Reshaping a minibinder against a Roseobacteraceae NTP pyrophosphatase

An aspartate on one of the target's helices, met by two binder arginines at once, was the most distinctive residue of this site. The target was a Roseobacteraceae NTP pyrophosphatase, a house-cleaning enzyme for non-canonical nucleotides, and the binder was an 89-residue helical protein. All structures and outcomes here were computed, and none was checked by experiment.

Target sequence: MSELKELSDLSQQVSDLYAARFGIERDATWHLAKLTEELGELQAAYLKMAGQGRTTSCPADLRRAMEDEVADMFAQLLLFADWQEIDLKEALRRKWAPYLK

Starting binder: SNEEKKEQLKKLERLAKIARNRFEALKKKYEAAGGKASSRGLQRFERVLRQQRAALTVLEQEDLGDEIIEELKKDIAATEAIVEEIKNQ

Predicted complex (target, then binder):
């Protein structure tokens, strides 16, 4: 099982349990809203890490929080791709590989 | 609270019904194709199965809806049977 499939499967399993627990229908609006939300949280975490001195939080904690938001954004993209039945490897190779030449 | 659990049960019932409806639509297509499915068809059944199993997990964790749990177990068994049929092709 590829690393991408492993991470997609993990994301799907967690999201399925979350949706079941809170009674969420994950339609287009939910998916698009989650992508926007996670991007905003990533932006906020990065700016805090890059421009904020903290007396109670060490730089490693700020770094870890930013890393977590990158993971959240990535997971939401994997969920969207699964929902839309997108083969991410094929799509990326199709779009980007021609520029190697 | 009892009202929160009652509302959660109602939402889980809706999710289970949506999954059942999706399963039945996929099953109808599978039967019309003579018991054959593409890799994409298998993926769609597996997605329904994951959703059914997640709903069952939450229902059992919250000790909610014995009757729904038994119905969902039957739905899961039916979905598993088709997934296994396709994998053995």
């Amino acid at each position: 099982m590829s690393e991408l499939k492993e991470l997609s499967d993990l994301s799907q399993q967690v999201s399925d349990l979350y949706a079941a627990r809170f009674g969420i229908e994950r339609d287009a609006t939910w998916h698009l809203a989650k992508l926007t939300e996670e991007l905003g949280e990533l932006q906020a975490a990065y700016l805090k890490m890059a421009g904020q001195g903290r007396t109670t939080s060490c730089p490693a904690d700020l770094r870890r929080a930013m890393e977590d938001e990158v993971a959240d954004m990535f997971a939401q993209l994997l969920l969207f791709a699964d929902w839309q039945e997108i083969d991410l490897k094929e799509a990326l190779r199709r779009k980007w590989a021609p520029y190697l030449k | 609270s009892n009202e929160e659990k009652k509302e959660q049960l109602k939402k889980l019932e809706r999710l289970a019904k949506i999954a059942r409806n999706r399963f039945e639509a996929l099953k109808k297509k599978y039967e019309a194709a003579g018991g054959k499915a593409s890799s994409r068809g298998l993926q769609r059944f597996e997605r329904v199965l994951r959703q059914q199993r997640a709903a069952l997990t939450v229902l059992e964790q919250e000790d909610l809806g014995d009757e729904i749990i038994e119905e969902l177990k039957k739905d899961i068994a039916a979905t598993e049977a088709i997934v296994e049929e396709i994998k053995n092709q």

That aspartate was D82. From the binder's second helix, R44, R47 and R50 formed salt bridges with an acidic patch made of target D16, D82 and E85. Further along, binder A54, T57 and V58 lay against target D16, L17, A20 and R21, while the first helix touched target A20 and G23. Each variant was made from the current lead, initially this starting design, and compared with it.

L15M with E62T was predicted to be harmless, with little change either way. In the binder's first helix, methionine kept the leucine's contact with target A20 but lost G23. In the second, threonine gave up the salt bridge to target R21, which suggested that this charge pair was dispensable. The lead stayed the same.

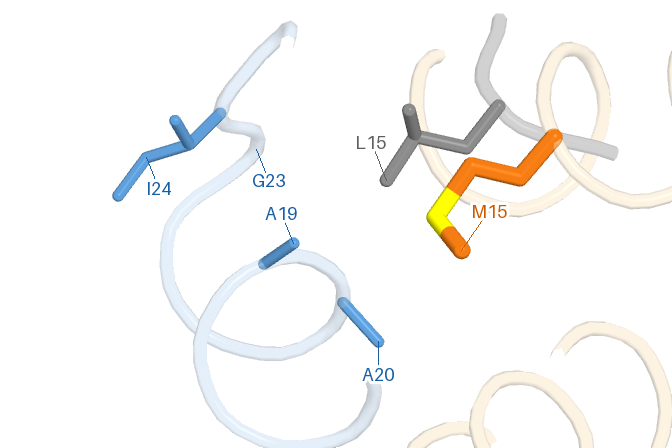
L15M near target A20 and G23, with the old side chain gray, the new one orange and target residues blue. These views use one predicted model apiece and draw its polar contacts as dashes; some don't hold up in repeat predictions, and the text doesn't count them.

R47M, R50M and Q51N together were strongly disfavored by the calculation. Binder R47 had paired with target D82 and E85, and R50 with D16 and D82, while Q51 only grazed the target. No reliable binding arrangement emerged. Methionine is long but uncharged, so it probably could not satisfy those carboxylates.

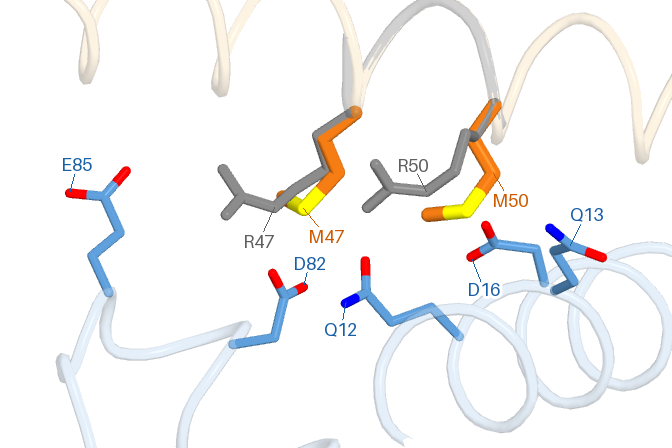
R47M and R50M overlaid on the lead's pose, near target D16, D82 and E85.

With R47L and R50N, the modelled interface deteriorated severely. The same two arginines were gone, and the model could not place the binder with confidence. Asparagine can donate hydrogen bonds, but it lacks the reach and charge with which R50 had spanned target D16 and D82.

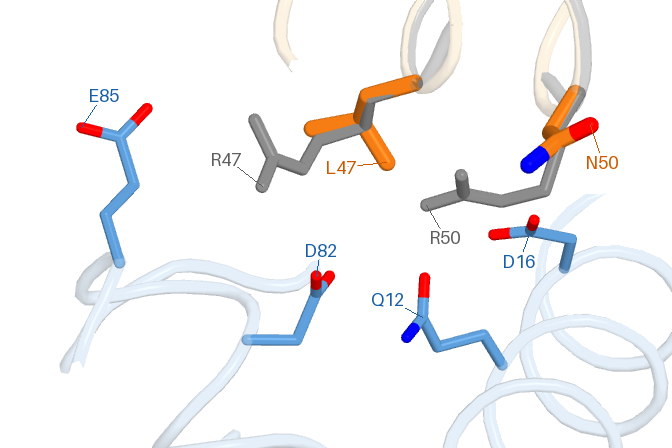
R47L and R50N overlaid on the lead's pose, near target D16, D82 and E85.

The variant carrying R47L and Q51N was far less likely to bind, by the model. Its placement was uncertain even though binder R50 remained. Losing R47's salt bridges to target D82 and E85 seemed the likelier cause, although the shortening at position 51 was never tested alone.

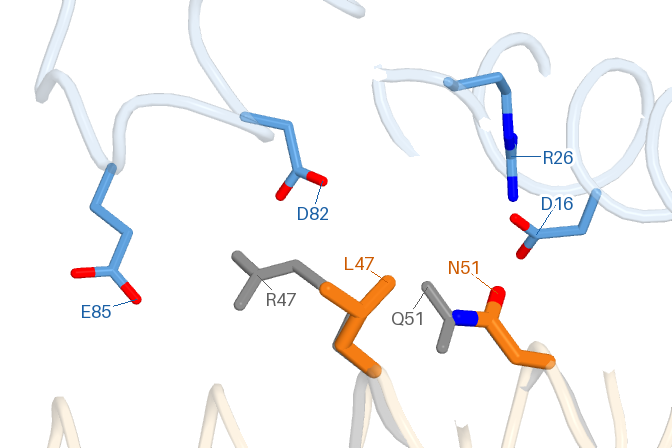
R47L and Q51N overlaid on the lead's pose, near target D16, R26, D82 and E85.

Combining L15V, R50I and E62R gave what was expected to be a much weaker binder. No dependable complex was obtained. Valine shortened the side chain facing target A20, isoleucine removed the charge serving D16 and D82, and arginine put a positive charge where glutamate had met R21. Any of these could have contributed.

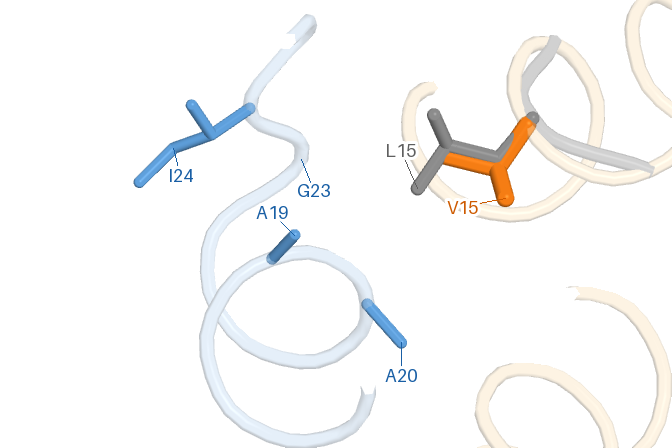
L15V overlaid on the lead's pose, near target A20 and G23.

Q61A plus E62V was predicted to be very harmful. Binder Q61 had brushed target R21 and E62 had paired with it; without them, the model found no convincing arrangement. Since E62T had been tolerated, the salt bridge alone was a poor explanation. Removing both polar neighbors of R21 may have been too much.

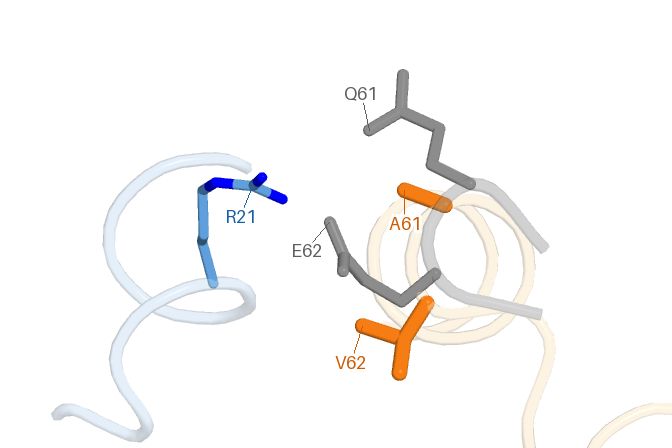
Q61A and E62V overlaid on the lead's pose, beside target R21.

L15Y and I69V were favored by the calculation, and this variant became the current lead. Tyrosine lay against target A19 and A20, where leucine had touched A20 and G23. A broad ring plausibly covers such small side chains well. Position 69, in the binder's third helix, made no lasting target contact before or after, and its share of the gain was unknown.

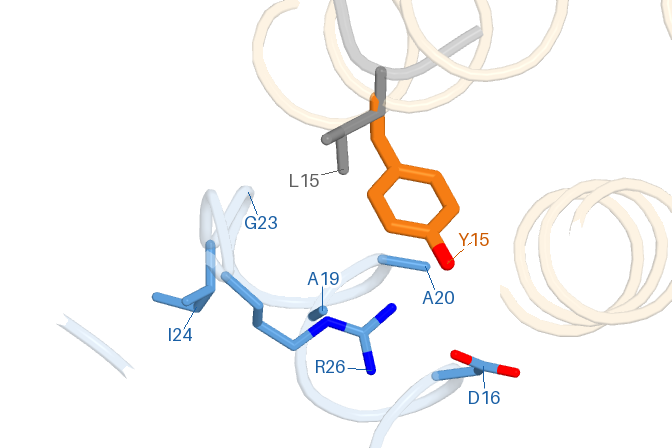
L15Y near target A19, A20 and G23.

Under K11S, R47E and Q51R, the modelled interface deteriorated sharply. The binder no longer had a well-defined position. Glutamate at 47 would bring negative charge toward target D82 and E85, and arginine at 51 positive charge toward target R26, so repulsion was plausible at both. Serine also shortened the side chain that had rested on target G23.

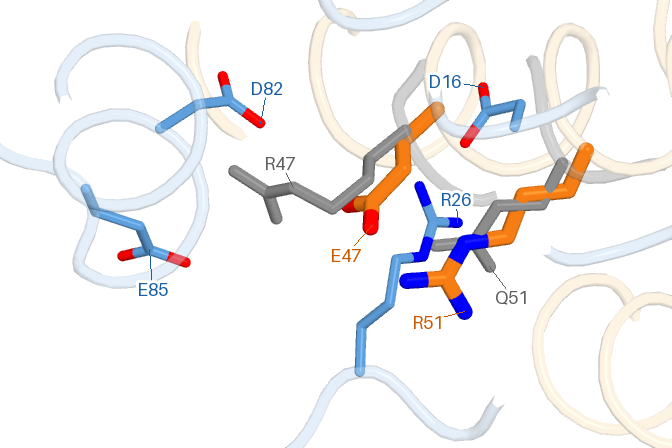
R47E and Q51R near target D16, R26, D82 and E85.

The calculation heavily disfavored L12T with A54L. Binder L12 had covered target A20, and A54 had sat against D16 and L17; the variant could not be placed reliably. Threonine offers less hydrophobic surface, while leucine may have been too large for a spot where the helices approached closely.

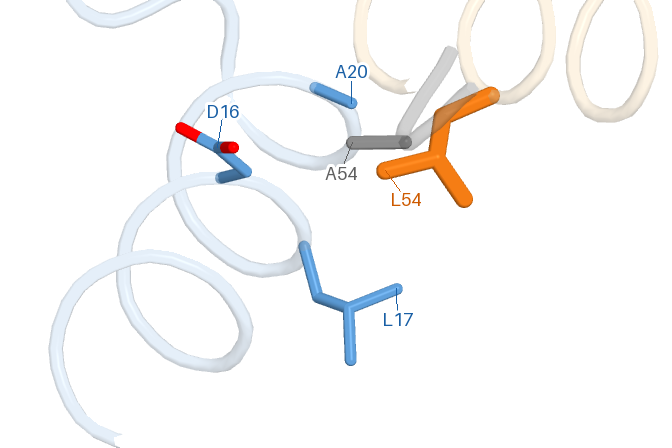
A54L near target D16, L17 and A20.

L12W and Y15T made the design much less likely to bind, by the model. Both binder positions had touched target A20, and no trustworthy complex remained. Tryptophan may have crowded that surface, while threonine probably covered less of it than tyrosine had.

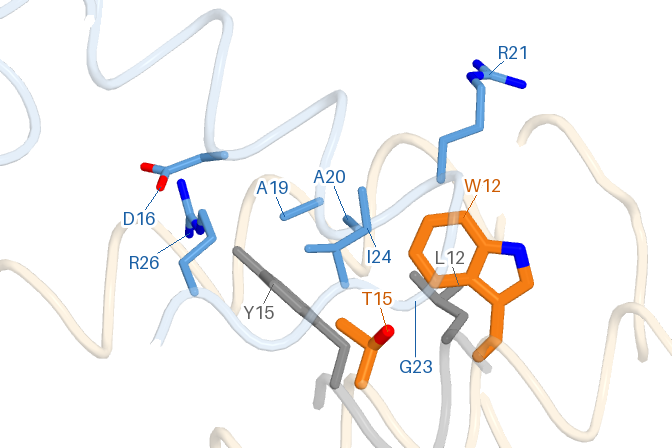
L12W and Y15T near target A19, A20 and G23.

A much weaker binder was expected from Q8L, L12M and R44H. Binder Q8 had only skimmed target R21, L12 had rested on A20, and R44 had paired with E85. The variant's placement was uncertain. Histidine, shorter and mostly neutral, would be a poor substitute in that salt bridge, though the two first-helix replacements could also have mattered.

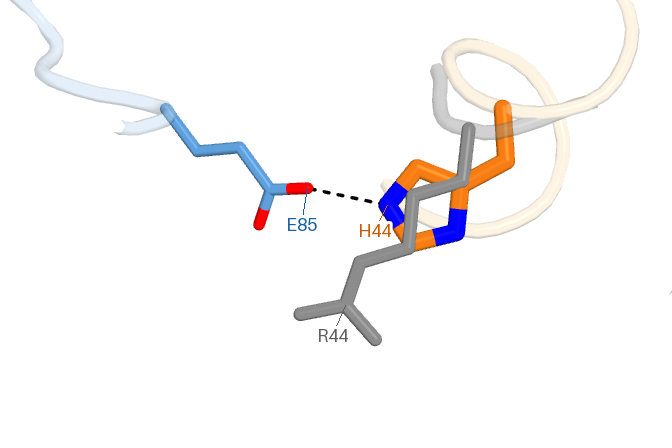
R44H beside target E85.

K11E together with Q61R was predicted to be highly harmful. Here the contacts could still be read: glutamate at 11 kept only a faint touch on target G23, and arginine at 61 lost the hydrogen bond that glutamine made to target R21 in the current lead. Repulsion between the two arginines may have added to the cost.

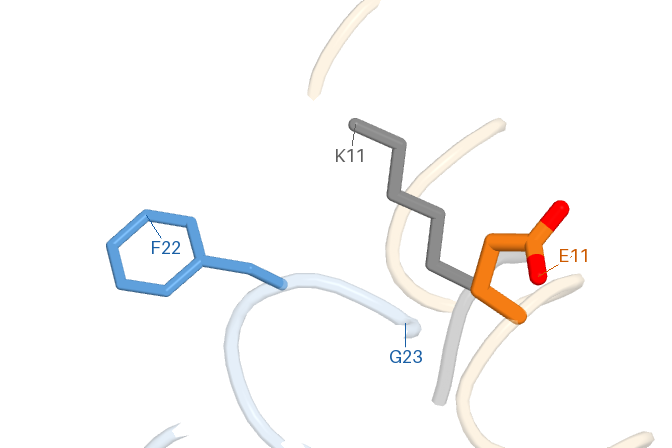
K11E near target F22 and G23.

Y15N, A54S and E62Q were disfavored by the calculation. Asparagine held on to target A20 but lost A19, serine kept alanine's contacts with D16 and L17, and glutamine traded the R21 salt bridge for a glancing touch. New contacts from the binder's first helix to target R21, G23 and E25 evidently did not compensate.

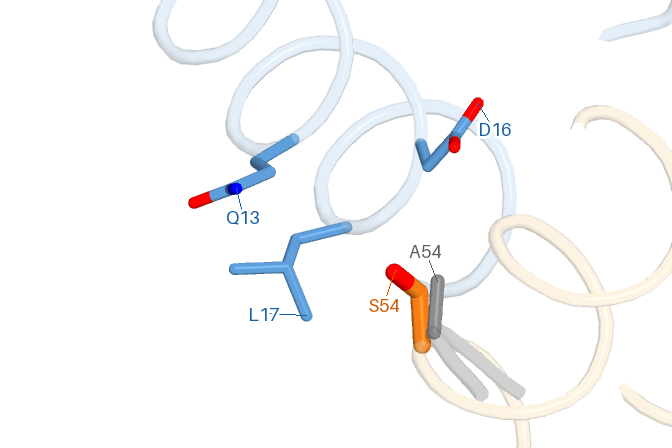
A54S near target Q13, D16 and L17.

With Q43R and Q51E, the modelled interface improved, and both replacements were carried forward. Binder Q51 had hardly reached target D16 and R26, whereas glutamate formed a salt bridge with R26. That was the most visible explanation, although R43 also came lightly against the acidic target E85, and binder I18 gained contact with target E25.

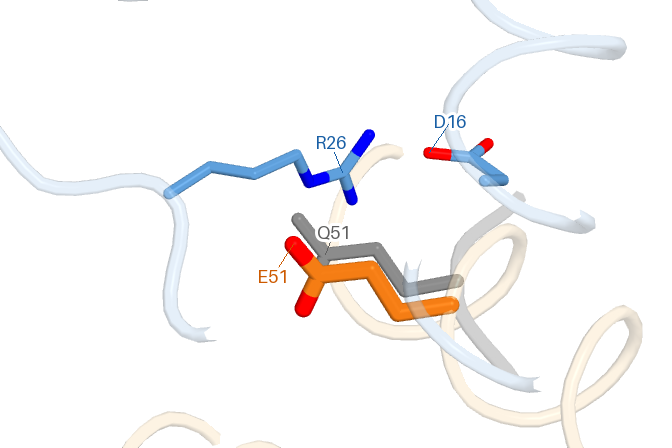
Q51E near target D16 and R26.

The variant with Y15L and R50T was less likely to bind, by the model. Leucine touched target A20 but not A19. Threonine hydrogen-bonded to target D16, but R50's two salt bridges were gone. The neighboring binder arginines rearranged: R47 lost its bridge to target E85 and reached Q12, while R43 paired with target D9 but came close to the like-charged K5. This suggested that R50 had helped organize the charged network.

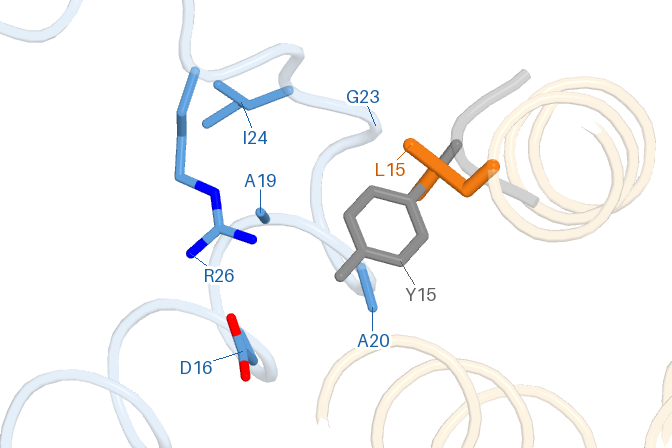
Y15L near target A19, A20 and G23.

A54F and A55W were predicted to do severe harm. The two binder alanines had lain close to target D16, L17 and A20, and no credible complex was found once they were enlarged. As with A54L, bulky side chains probably held the helices apart.

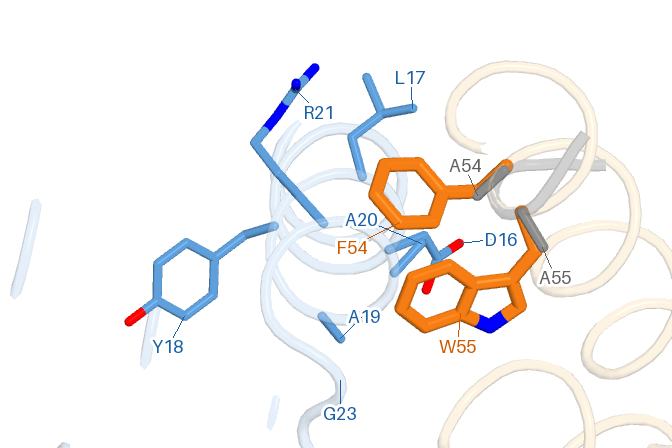
A54F and A55W overlaid on the lead's pose, near target D16, L17 and A20.

Y15L, G41E and L59A gave what was expected to be a stronger binder, which became the current lead. Leucine now lay on target G23 and E25 instead of tyrosine's A19 and A20, and binder Q8 gained a hydrogen bond to the backbone of target R21. Positions 41 and 59 had no persistent target contacts before or after, so the contacts did not fully explain the gain. The result did make R50T the likelier culprit in the earlier Y15L variant.

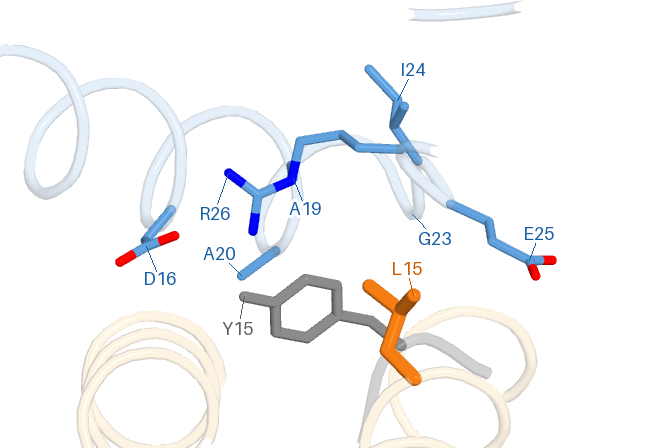
Y15L near target A19, A20, G23 and E25.

This was the best design overall, with a confidently modelled interface that the calculation strongly favored over the start. It carried G41E, Q43R, Q51E, L59A and I69V, with position 15 back to leucine.

Final binder: SNEEKKEQLKKLERLAKIARNRFEALKKKYEAAGGKASSRELRRFERVLREQRAALTVAEQEDLGDEIVEELKKDIAATEAIVEEIKNQ

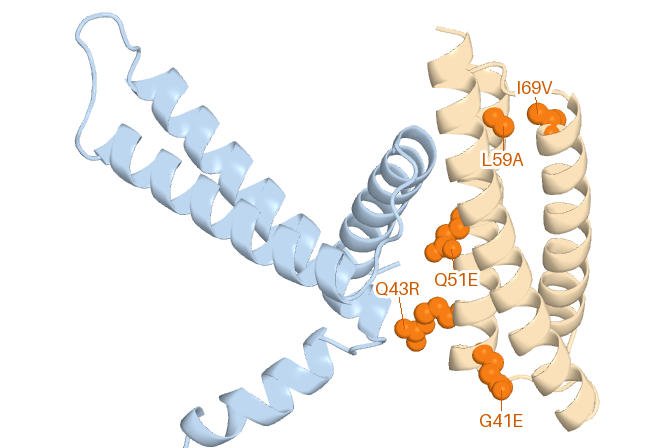
The final complex, with the target pale blue, the binder pale orange and side chains that differ from the start as orange spheres.

Above all, the predictions favored long, positive side chains facing the target's acidic patch: binder R47 and R50 against D16, D82 and E85, supported by R40 and R44 at E85. Every variant that replaced R44, R47 or R50 fared worse, though each also carried other replacements. The target's basic residues suited acidic or polar partners, with binder E51 at R26 and Q61 and E62 at R21, where the salt bridge itself appeared optional.

Around target L17 and A20, the predictions favored a close fit, with alanine at binder 54 and 55, T57 and V58 alongside, and leucine at 12. Position 15 accommodated leucine, methionine or tyrosine, while variants with smaller residues there lost ground. The choices to avoid were neutral or acidic replacements for the central arginines, positive charge facing target R21 or R26, and bulk where the helices met.